# Tuning a minibinder against an RNA polymerase sigma factor

The binder covers a surface of an RNA polymerase sigma factor formed by the target's N-terminal helix and a second patch, where a later helix runs into a loop. The starting design is a helical minibinder of 68 residues.

Target sequence: MLSDIVLVTQVAVSGNKRAFDELVRRYQSPIRRFFLSQTMGDEQLSDDLAQDTFIKAYTNITSFRGLASFKTWLMRIAYNVFYDYCRSKKPDQRSEADNEGQEERKMYSLTSSHSPLTSELKIDIYTALALLKPDERTCITLQLIDGYDIVGISKITQMKEGTVKSHLSRGKEKLANYLRENGYDRR

Starting binder: MTAKERRNRRILRQIMAILGRQRRIAEAGNPTPQDKEDAREIKQVIADKLRQNPALRRAFLKAVAAAQ

Here is the predicted structure of the unmutated complex.
């Protein structure tokens, strides 16, 4: 039951791989969940991005100065990994905007193969997240799923706090409209 | 500068940063029991590393002396 900072010290000072394995065990789930939200449920891609995140954390552990929590530092690496992935995969945004039509989002949500007990909830969550612009989705998930405030989101994403606030406001409005139009707010 | 010397310099910077953080916690005057246990464990990890690496230990002692 060692604190994150003790484990990080063991990794940074001694190269202790077992200490790093414990950090992975602690944070694998929230990192994977972050990527599932950004990829709208693509499990294979999310696992690949999570692996890349932990590899980068290991190779850059000496850059961790403890000014933020280890979780926040790791989330910043995860954000950068996703951002870099998106830049390498999006040469023409006009074509992708045309494919973001309502029918495609509904079809995607209907083909989700997650747990039967939570499949309707997961489908609706990913469908709703698909309505958001990428920066809105990132800010929304960091706040609502991971519990970060505006300052924490700003540290992770390197967005100005005003920009974070704008993305949260716009993203929450889109989610509220989605829930209202689909009857979730009626009851 | 050799690869080993570069690595030792990076480790020394990390050690000095970690010890600075622990000093700020102690000087704030309100360390939790977990903070105290962490400090003890951190110091042991550093002491073990310095014992295993004489060149790093000498650089550490020089850095400590220069800070006084």
């Amino acid at each position: 039951m060692l604190s994150d900072i003790v484990l990080v010290t063991q990794v940074a000072v001694s190269g202790n791989k077992r200490a790093f394995d414990e950090l992975v065990r602690r944070y694998q789930s929230p990192i994977r969940r972050f990527f599932l939200s950004q990829t709208m449920g693509d499990e294979q891609l999310s696992d690949d991005l999570a692996q890349d995140t932990f590899i980068k954390a290991y190779t850059n552990i000496t850059s961790f100065r403890g000014l933020a929590s280890f979780k926040t530092w790791l989330m910043r690496i995860a954000y950068n990994v996703f951002y870099d992935y998106c830049r390498s995969k999006k040469p023409d945004q006009r074509s992708e905007a045309d494919n973001e039509g309502q029918e495609e989002r509904k079809m995607y949500s209907l083909t989700s193969s997650h747990s039967p007990l939570t499949s309707e909830l997961k489908i609706d969550i990913y469908t709703a997240l698909a309505l958001l612009k990428p920066d809105e989705r990132t800010c929304i998930t960091l706040q609502l799923i991971d519990g970060y405030d505006i300052v924490g989101i700003s540290k992770i994403t390197q967005m100005k706090e005003g920009t974070v606030k704008s993305h949260l406001s716009r993203g929450k409005e889109k989610l509220a409209n989605y829930l209202r139009e689909n009857g979730y707010d009626r009851r | 500068m050799t690869a080993k010397e570069r690595r030792n310099r990076r480790i020394l910077r990390q050690i000095m940063a970690i010890l600075g953080r622990q000093r700020r916690i102690a000087e704030a005057g309100n360390p939790t029991p977990q903070d105290k246990e962490d400090a003890r464990e951190i110091k042991q990890v550093i002491a073990d590393k310095l014992r295993q690496n004489p060149a790093l230990r000498r650089a550490f002692l020089k850095a400590v002396a220069a800070a006084q």

At the start, binder helix 2 lies along target S3, I5, V6, T9, Q10 and V13. Binder helix 1 shares part of that stretch and also reaches target A12, T62 and G66. All structures and binding effects here are model predictions, and experiments might show otherwise. Each variant is compared with the reference, the best design up to that point. Mutations always refer to the binder.

## 1. R21S + V45I + R57K

Here R21S + V45I + R57K raises predicted binding. On helix 2, I45 meets target T9, Q10 and V13 as valine did, and its extra carbon may fill the space better. On helix 1, S21 gives up arginine's contact with target I5 and only grazes G66, while position 57 stays off the interface. No single mutation can be credited, and all three enter the reference.

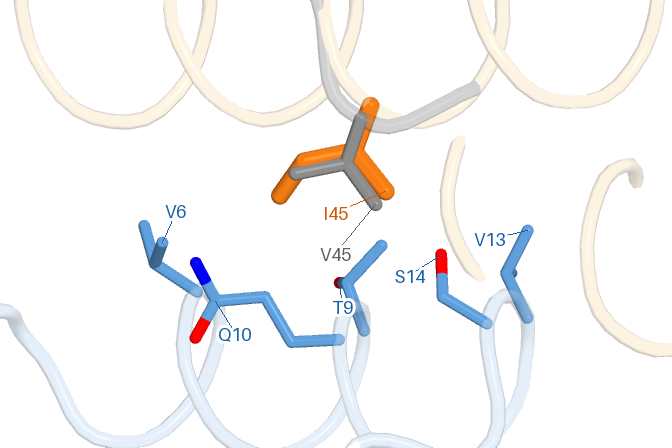
V45I beside target T9, Q10 and V13, with the old side chain gray, the new one orange and target residues blue. Each close-up shows one of several predicted models, with close polar atoms joined by dashes; the text counts only contacts that most of the models share.

## 2. I18T + Q22I + Q34M

With I18T + Q22I + Q34M, the modelled binder holds the target far less firmly. Isoleucine 18 rests against target T9, which the smaller, polar threonine hardly reaches. Position 22 loses a faint contact with target I5, and M34 cannot replace glutamine's hydrogen bond to target S3. The losses on both helices plausibly add up.

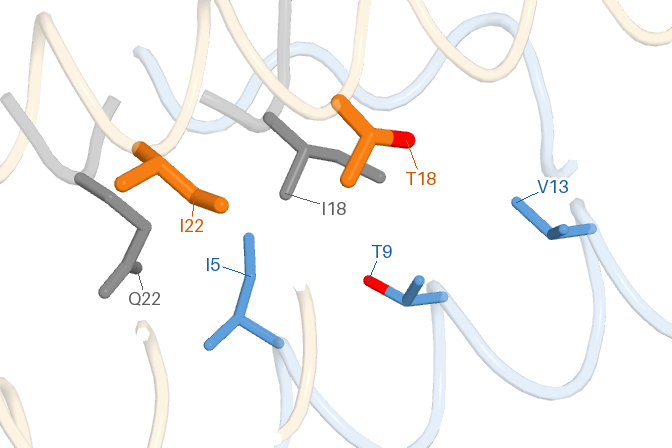
I18T and Q22I with target I5, T9 and V13.

## 3. A17D + D38S + K49I

The short version for A17D + D38S + K49I: likely much worse binding, as predicted. The model cannot place this variant reliably, so its contacts are unknown. In the reference, D38 hydrogen-bonds to target S3 and lies against I5 and V6, a span serine may be too short to cover. The other mutations alter residues next to target R65 and V13.

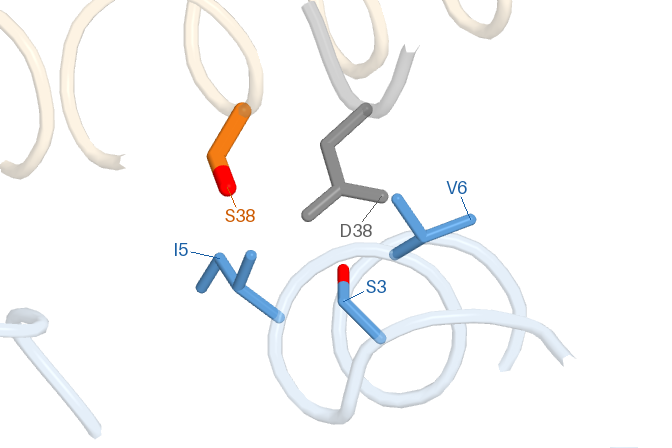
D38S with target S3, I5 and V6.

## 4. I45Q

For the binder carrying I45Q, predicted association with the target is strongly disfavored relative to the reference. No dependable binding arrangement emerges, and this time a single mutation is responsible. Isoleucine sits against target T9, Q10 and V13, and a polar amide probably pays a cost for leaving water to enter that largely nonpolar contact.

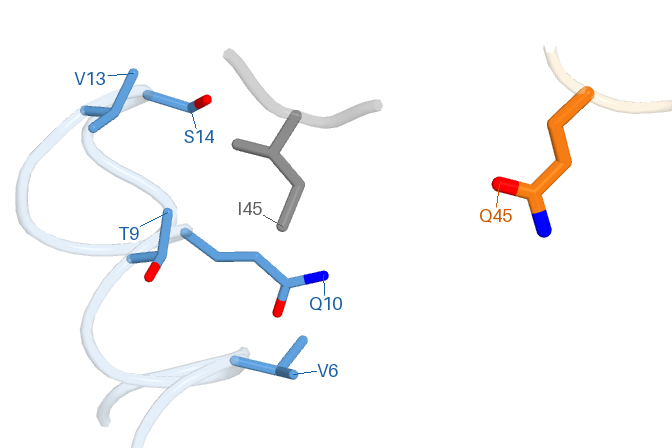
I45Q laid onto the earlier design's pose, near target T9, Q10 and V13.

## 5. I15M + D38G + E41Y

Here I15M + D38G + E41Y sharply lowers predicted binding, and the binder's placement becomes uncertain. Glycine removes the side chain that bonds to target S3 and may also loosen helix 2. Tyrosine puts a bulky ring where E41 lies against target V6, while I15 only brushes target V13 in the reference. Their separate effects are unresolved.

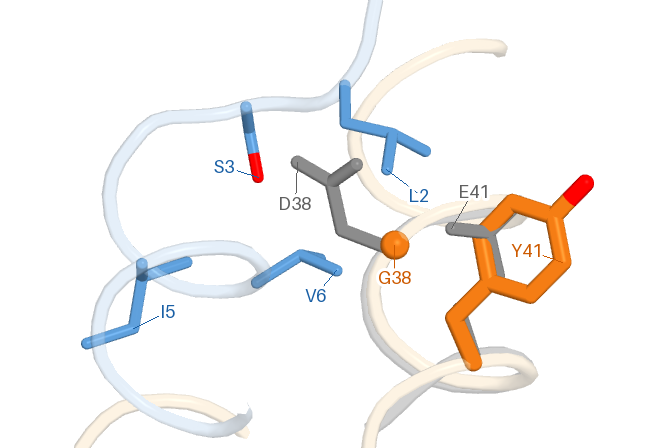
E41Y and D38G with target L2, S3, I5 and V6.

## 6. Q14E + A17S + I42R

With Q14E + A17S + I42R, the binder is predicted to hold the target much more loosely, with no trustworthy docked structure. I42 normally covers target I5, V6 and T9, a surface that seems ill suited to a long, charged arginine. Glutamate also lacks the amide with which Q14 can donate a hydrogen bond to the target F64 backbone. A17S adds a hydroxyl near target R65.

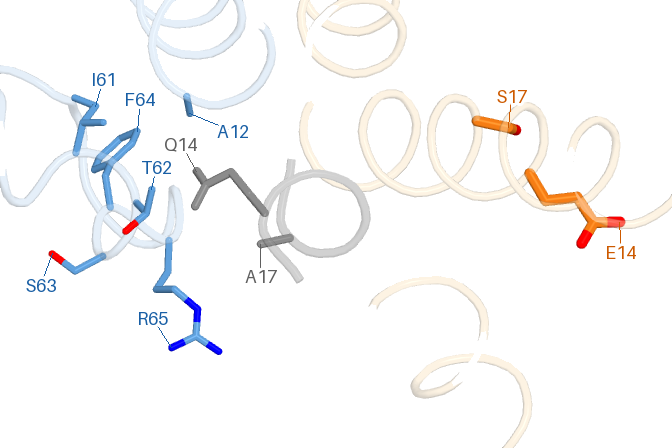
Q14E and A17S laid onto the earlier design's pose, near target A12, T62, F64 and R65.

## 7. A17S + R24V + I45M

The short version for A17S + R24V + I45M: a large predicted loss of binding. M45 keeps target T9 and Q10 but loses V13, which suggests that shape matters here as well as hydrophobicity. S17 grazes target R65 as alanine did. V24 settles against target L67 in place of arginine's light contacts along that loop, without rescuing the variant.

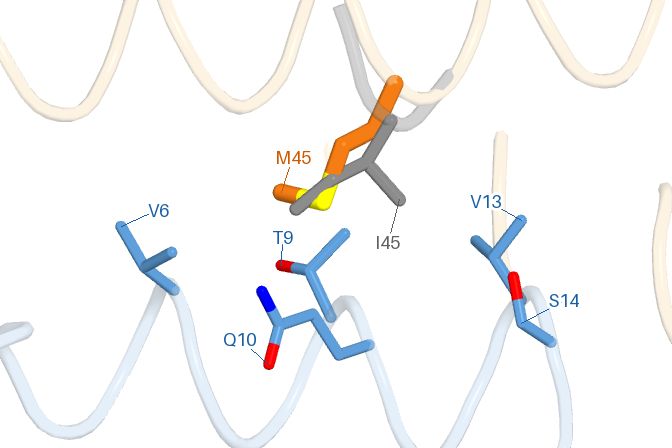
I45M with target T9, Q10 and V13.

## 8. Q14A

For the binder carrying Q14A, computed association is favored over the reference. Alanine keeps the contact with target T62 but gives up A12 and the hydrogen bond to the F64 backbone. Binder R10 now reaches T62 too. A small, helix-friendly residue may let helix 1 seat more comfortably, outweighing the lost bond. Q14A is carried forward.

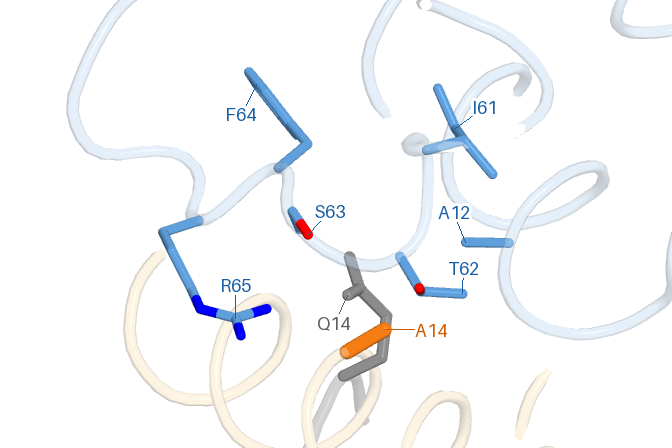
Q14A with target A12, T62 and F64.

## 9. R9E + D38E + I45V

Here R9E + D38E + I45V greatly weakens predicted binding. E38 retains aspartate's target partners, S3, I5 and V6, but binder Q34 loses its hydrogen bond to S3, perhaps displaced by the longer neighbor. V45 meets the same residues as isoleucine with less bulk, and position 9 remains off the interface. These modest contact changes do not fully explain the size of the drop.

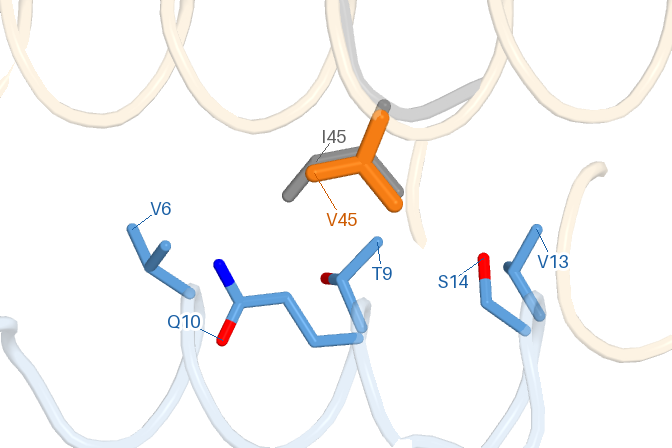
I45V with target T9, Q10 and V13.

## 10. G20A + P33G + A47S

With G20A + P33G + A47S, the modelled binder holds the target about as firmly as before. None of these positions, on helices 1 and 2, makes lasting contact with the target in either form, which fits the neutral result. The reference stays as it is.

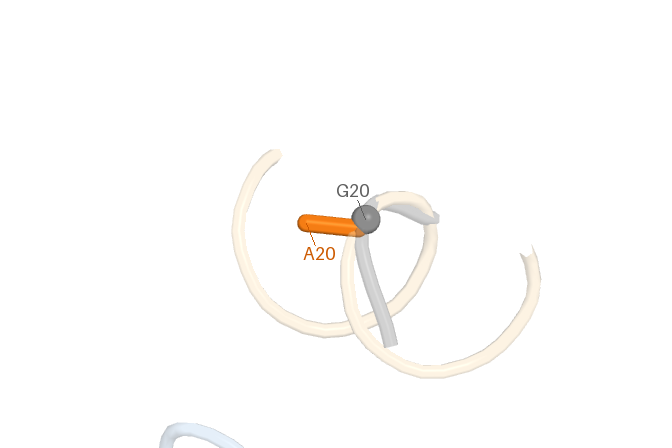
G20A, with no target residue close enough to be drawn.

## 11. R10S + S21T + Q22L

The short version for R10S + S21T + Q22L: binding is expected to be worse. In the current reference, S21 hydrogen-bonds to the target G66 backbone, whereas the branched T21 only skims R65 and G66. Binder R24 picks up a bond to that backbone, apparently without making up the difference. S10 still touches target T62, and L22 loses a faint contact with I5.

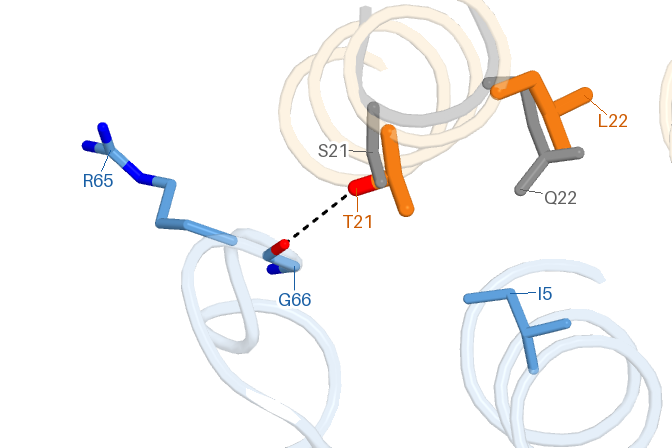
S21T and Q22L with target I5, R65 and G66.

## 12. R10M + Q34V + I46T

For the binder carrying R10M + Q34V + I46T, predicted association is far less favorable than for the reference, and the model finds no convincing placement. Valine cannot supply Q34's hydrogen bond to target S3. M10 changes a contact with target T62, and T46 adds polarity near target T9 and V13. The blame could lie with any of them.

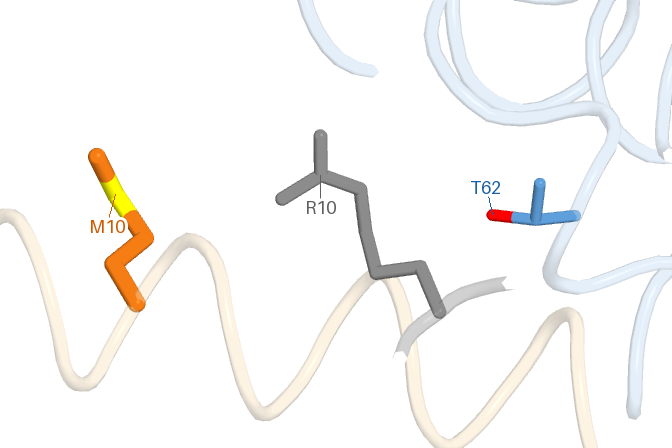
R10M laid onto the earlier design's pose, near target T62.

## 13. A14K

Here A14K lowers predicted binding by a wide margin. Lysine reaches target A12 as well as T62, and binder S21 gains a bond to the target R65 backbone. However, binder R10 leaves T62, A17 leaves R65, and the distant Q34 loses its bond to S3. A long, positive side chain near target R65 may shift the whole binder, consistent with alanine also outperforming glutamine here.

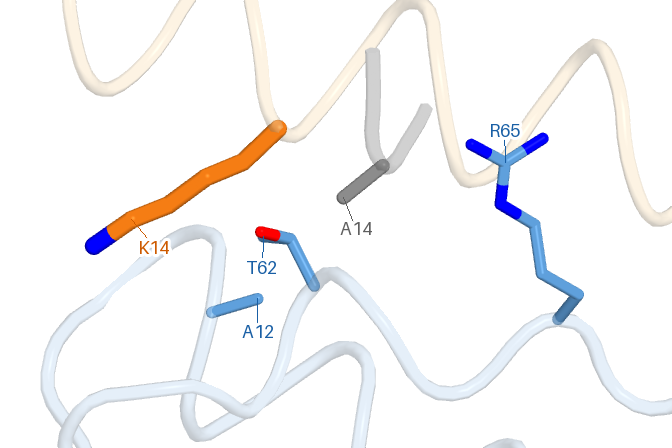
A14K with target A12, T62 and R65.

## 14. A17P + D38F + K49R

With A17P + D38F + K49R, the predicted hold on the target is far weaker, and the complex is too uncertain to read. Proline probably distorts helix 1 where A17 meets target R65. Phenylalanine cannot reproduce D38's hydrogen bond to target S3 and may crowd I5 and V6. K49R, beside target V13, is chemically milder but is not tested alone.

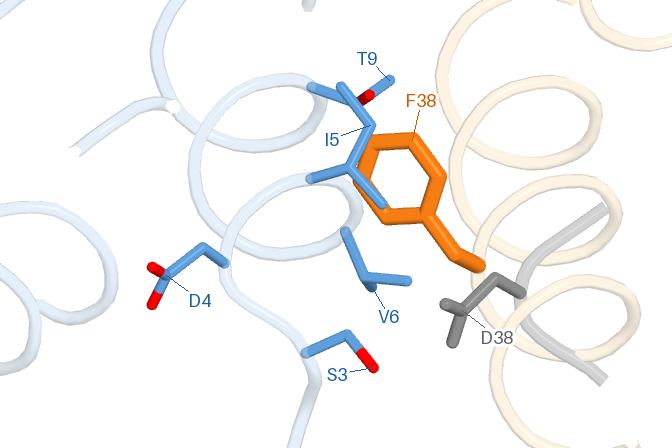
D38F laid onto the earlier design's pose, near target S3, I5 and V6.

## 15. R13G + S21R + P31E

The short version for R13G + S21R + P31E: better predicted binding. Binder R13 sits close to target R65, pairing like charges. Glycine removes that likely repulsion, and its backbone hydrogen-bonds to R65. Restoring R21 trades serine's bond to the target G66 backbone for contact with both I5 and G66. E31, in a loop, stays off the target, and binder I42 loses V6. Charge relief is a plausible cause, though not isolated, and all three mutations are kept.

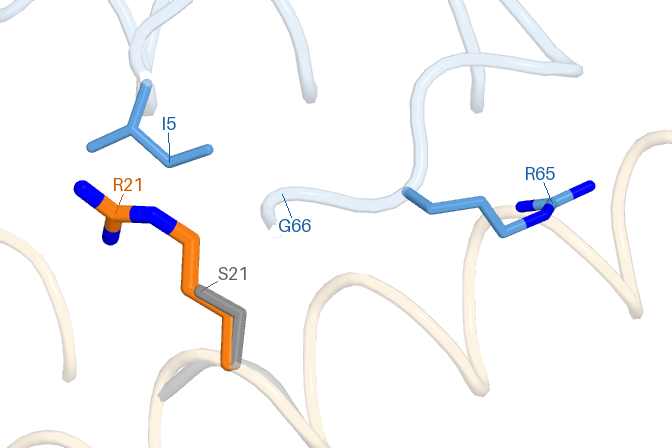
S21R with target I5, R65 and G66.

## 16. A17Q + R24I + I42Y

For the binder carrying A17Q + R24I + I42Y, computed association falls far below the reference, with no reliable bound structure. Tyrosine may be too large for the place I42 occupies against target I5 and T9. Glutamine likewise adds bulk where A17 meets target R65, and I24 replaces an arginine that only skirts the target loop.

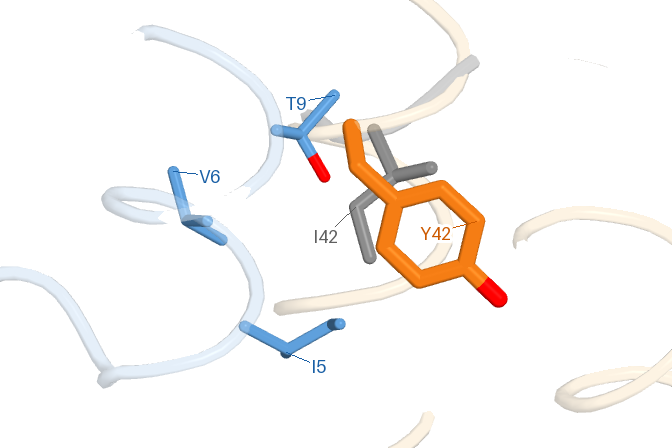
I42Y with target I5, V6 and T9.

## 17. I15F + R21F + E41L

Here I15F + R21F + E41L markedly lowers predicted binding. F21 keeps target G66 but loses I5, while F15 and L41 retain target V13 and V6, respectively. Binder I42 even regains V6, and K49 adds a hydrogen bond to the V13 backbone. The contacts do not account for so large a loss, but added hydrophobicity brings no predicted benefit in this combination.

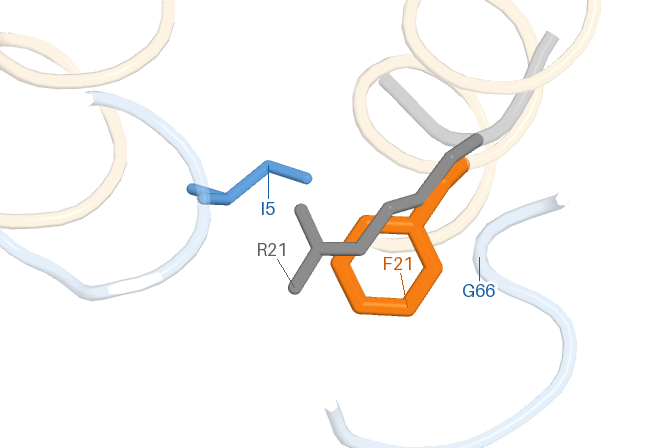
R21F with target I5 and G66.

## The final design and what the target favors

Variant 15 is the best design overall, with a confidently modelled interface and far better predicted binding than the start. It carries R13G + Q14A + P31E + V45I + R57K, with position 21 back at its original arginine.

Final binder: MTAKERRNRRILGAIMAILGRQRRIAEAGNETPQDKEDAREIKQIIADKLRQNPALKRAFLKAVAAAQ

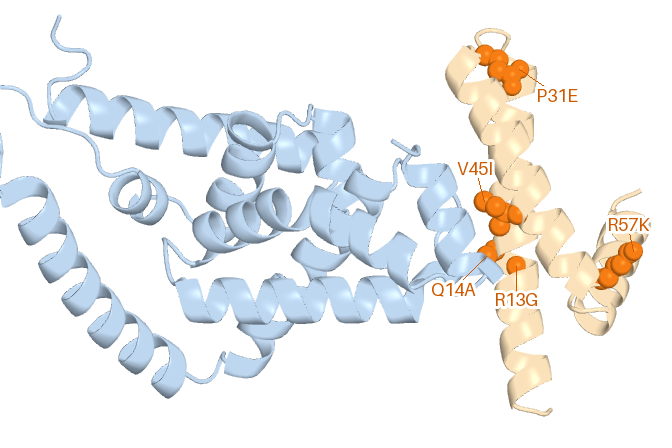
The final complex, with the target pale blue, the binder pale orange and side chains that differ from the start as orange spheres.

Along the target's N-terminal helix, the predictions favor branched hydrophobic side chains. Binder I18 and I42 cover target T9, I42 also meets I5, and I11, I15 and I45 gather around V13. Position 45 does best as isoleucine in the variants tried, and glutamine alone is enough to undo the predicted complex. Binder E41 and K49 flank this core at target V6 and V13.

At target S3, the predictions favor the hydrogen-bonding pair Q34 and D38. Every variant that changes either one fares much worse, though each includes other mutations.

Near target T62 and R65, they favor small residues on helix 1: alanine at 14, supported by single mutations, and, less certainly, glycine at 13 and alanine at 17. Binder R10 and R21 border this patch, reaching target T62 and G66. The predictions argue against long, positive side chains at 13 and 14, polar or charged residues at 42 and 45, and aromatic rings at the interface positions tried.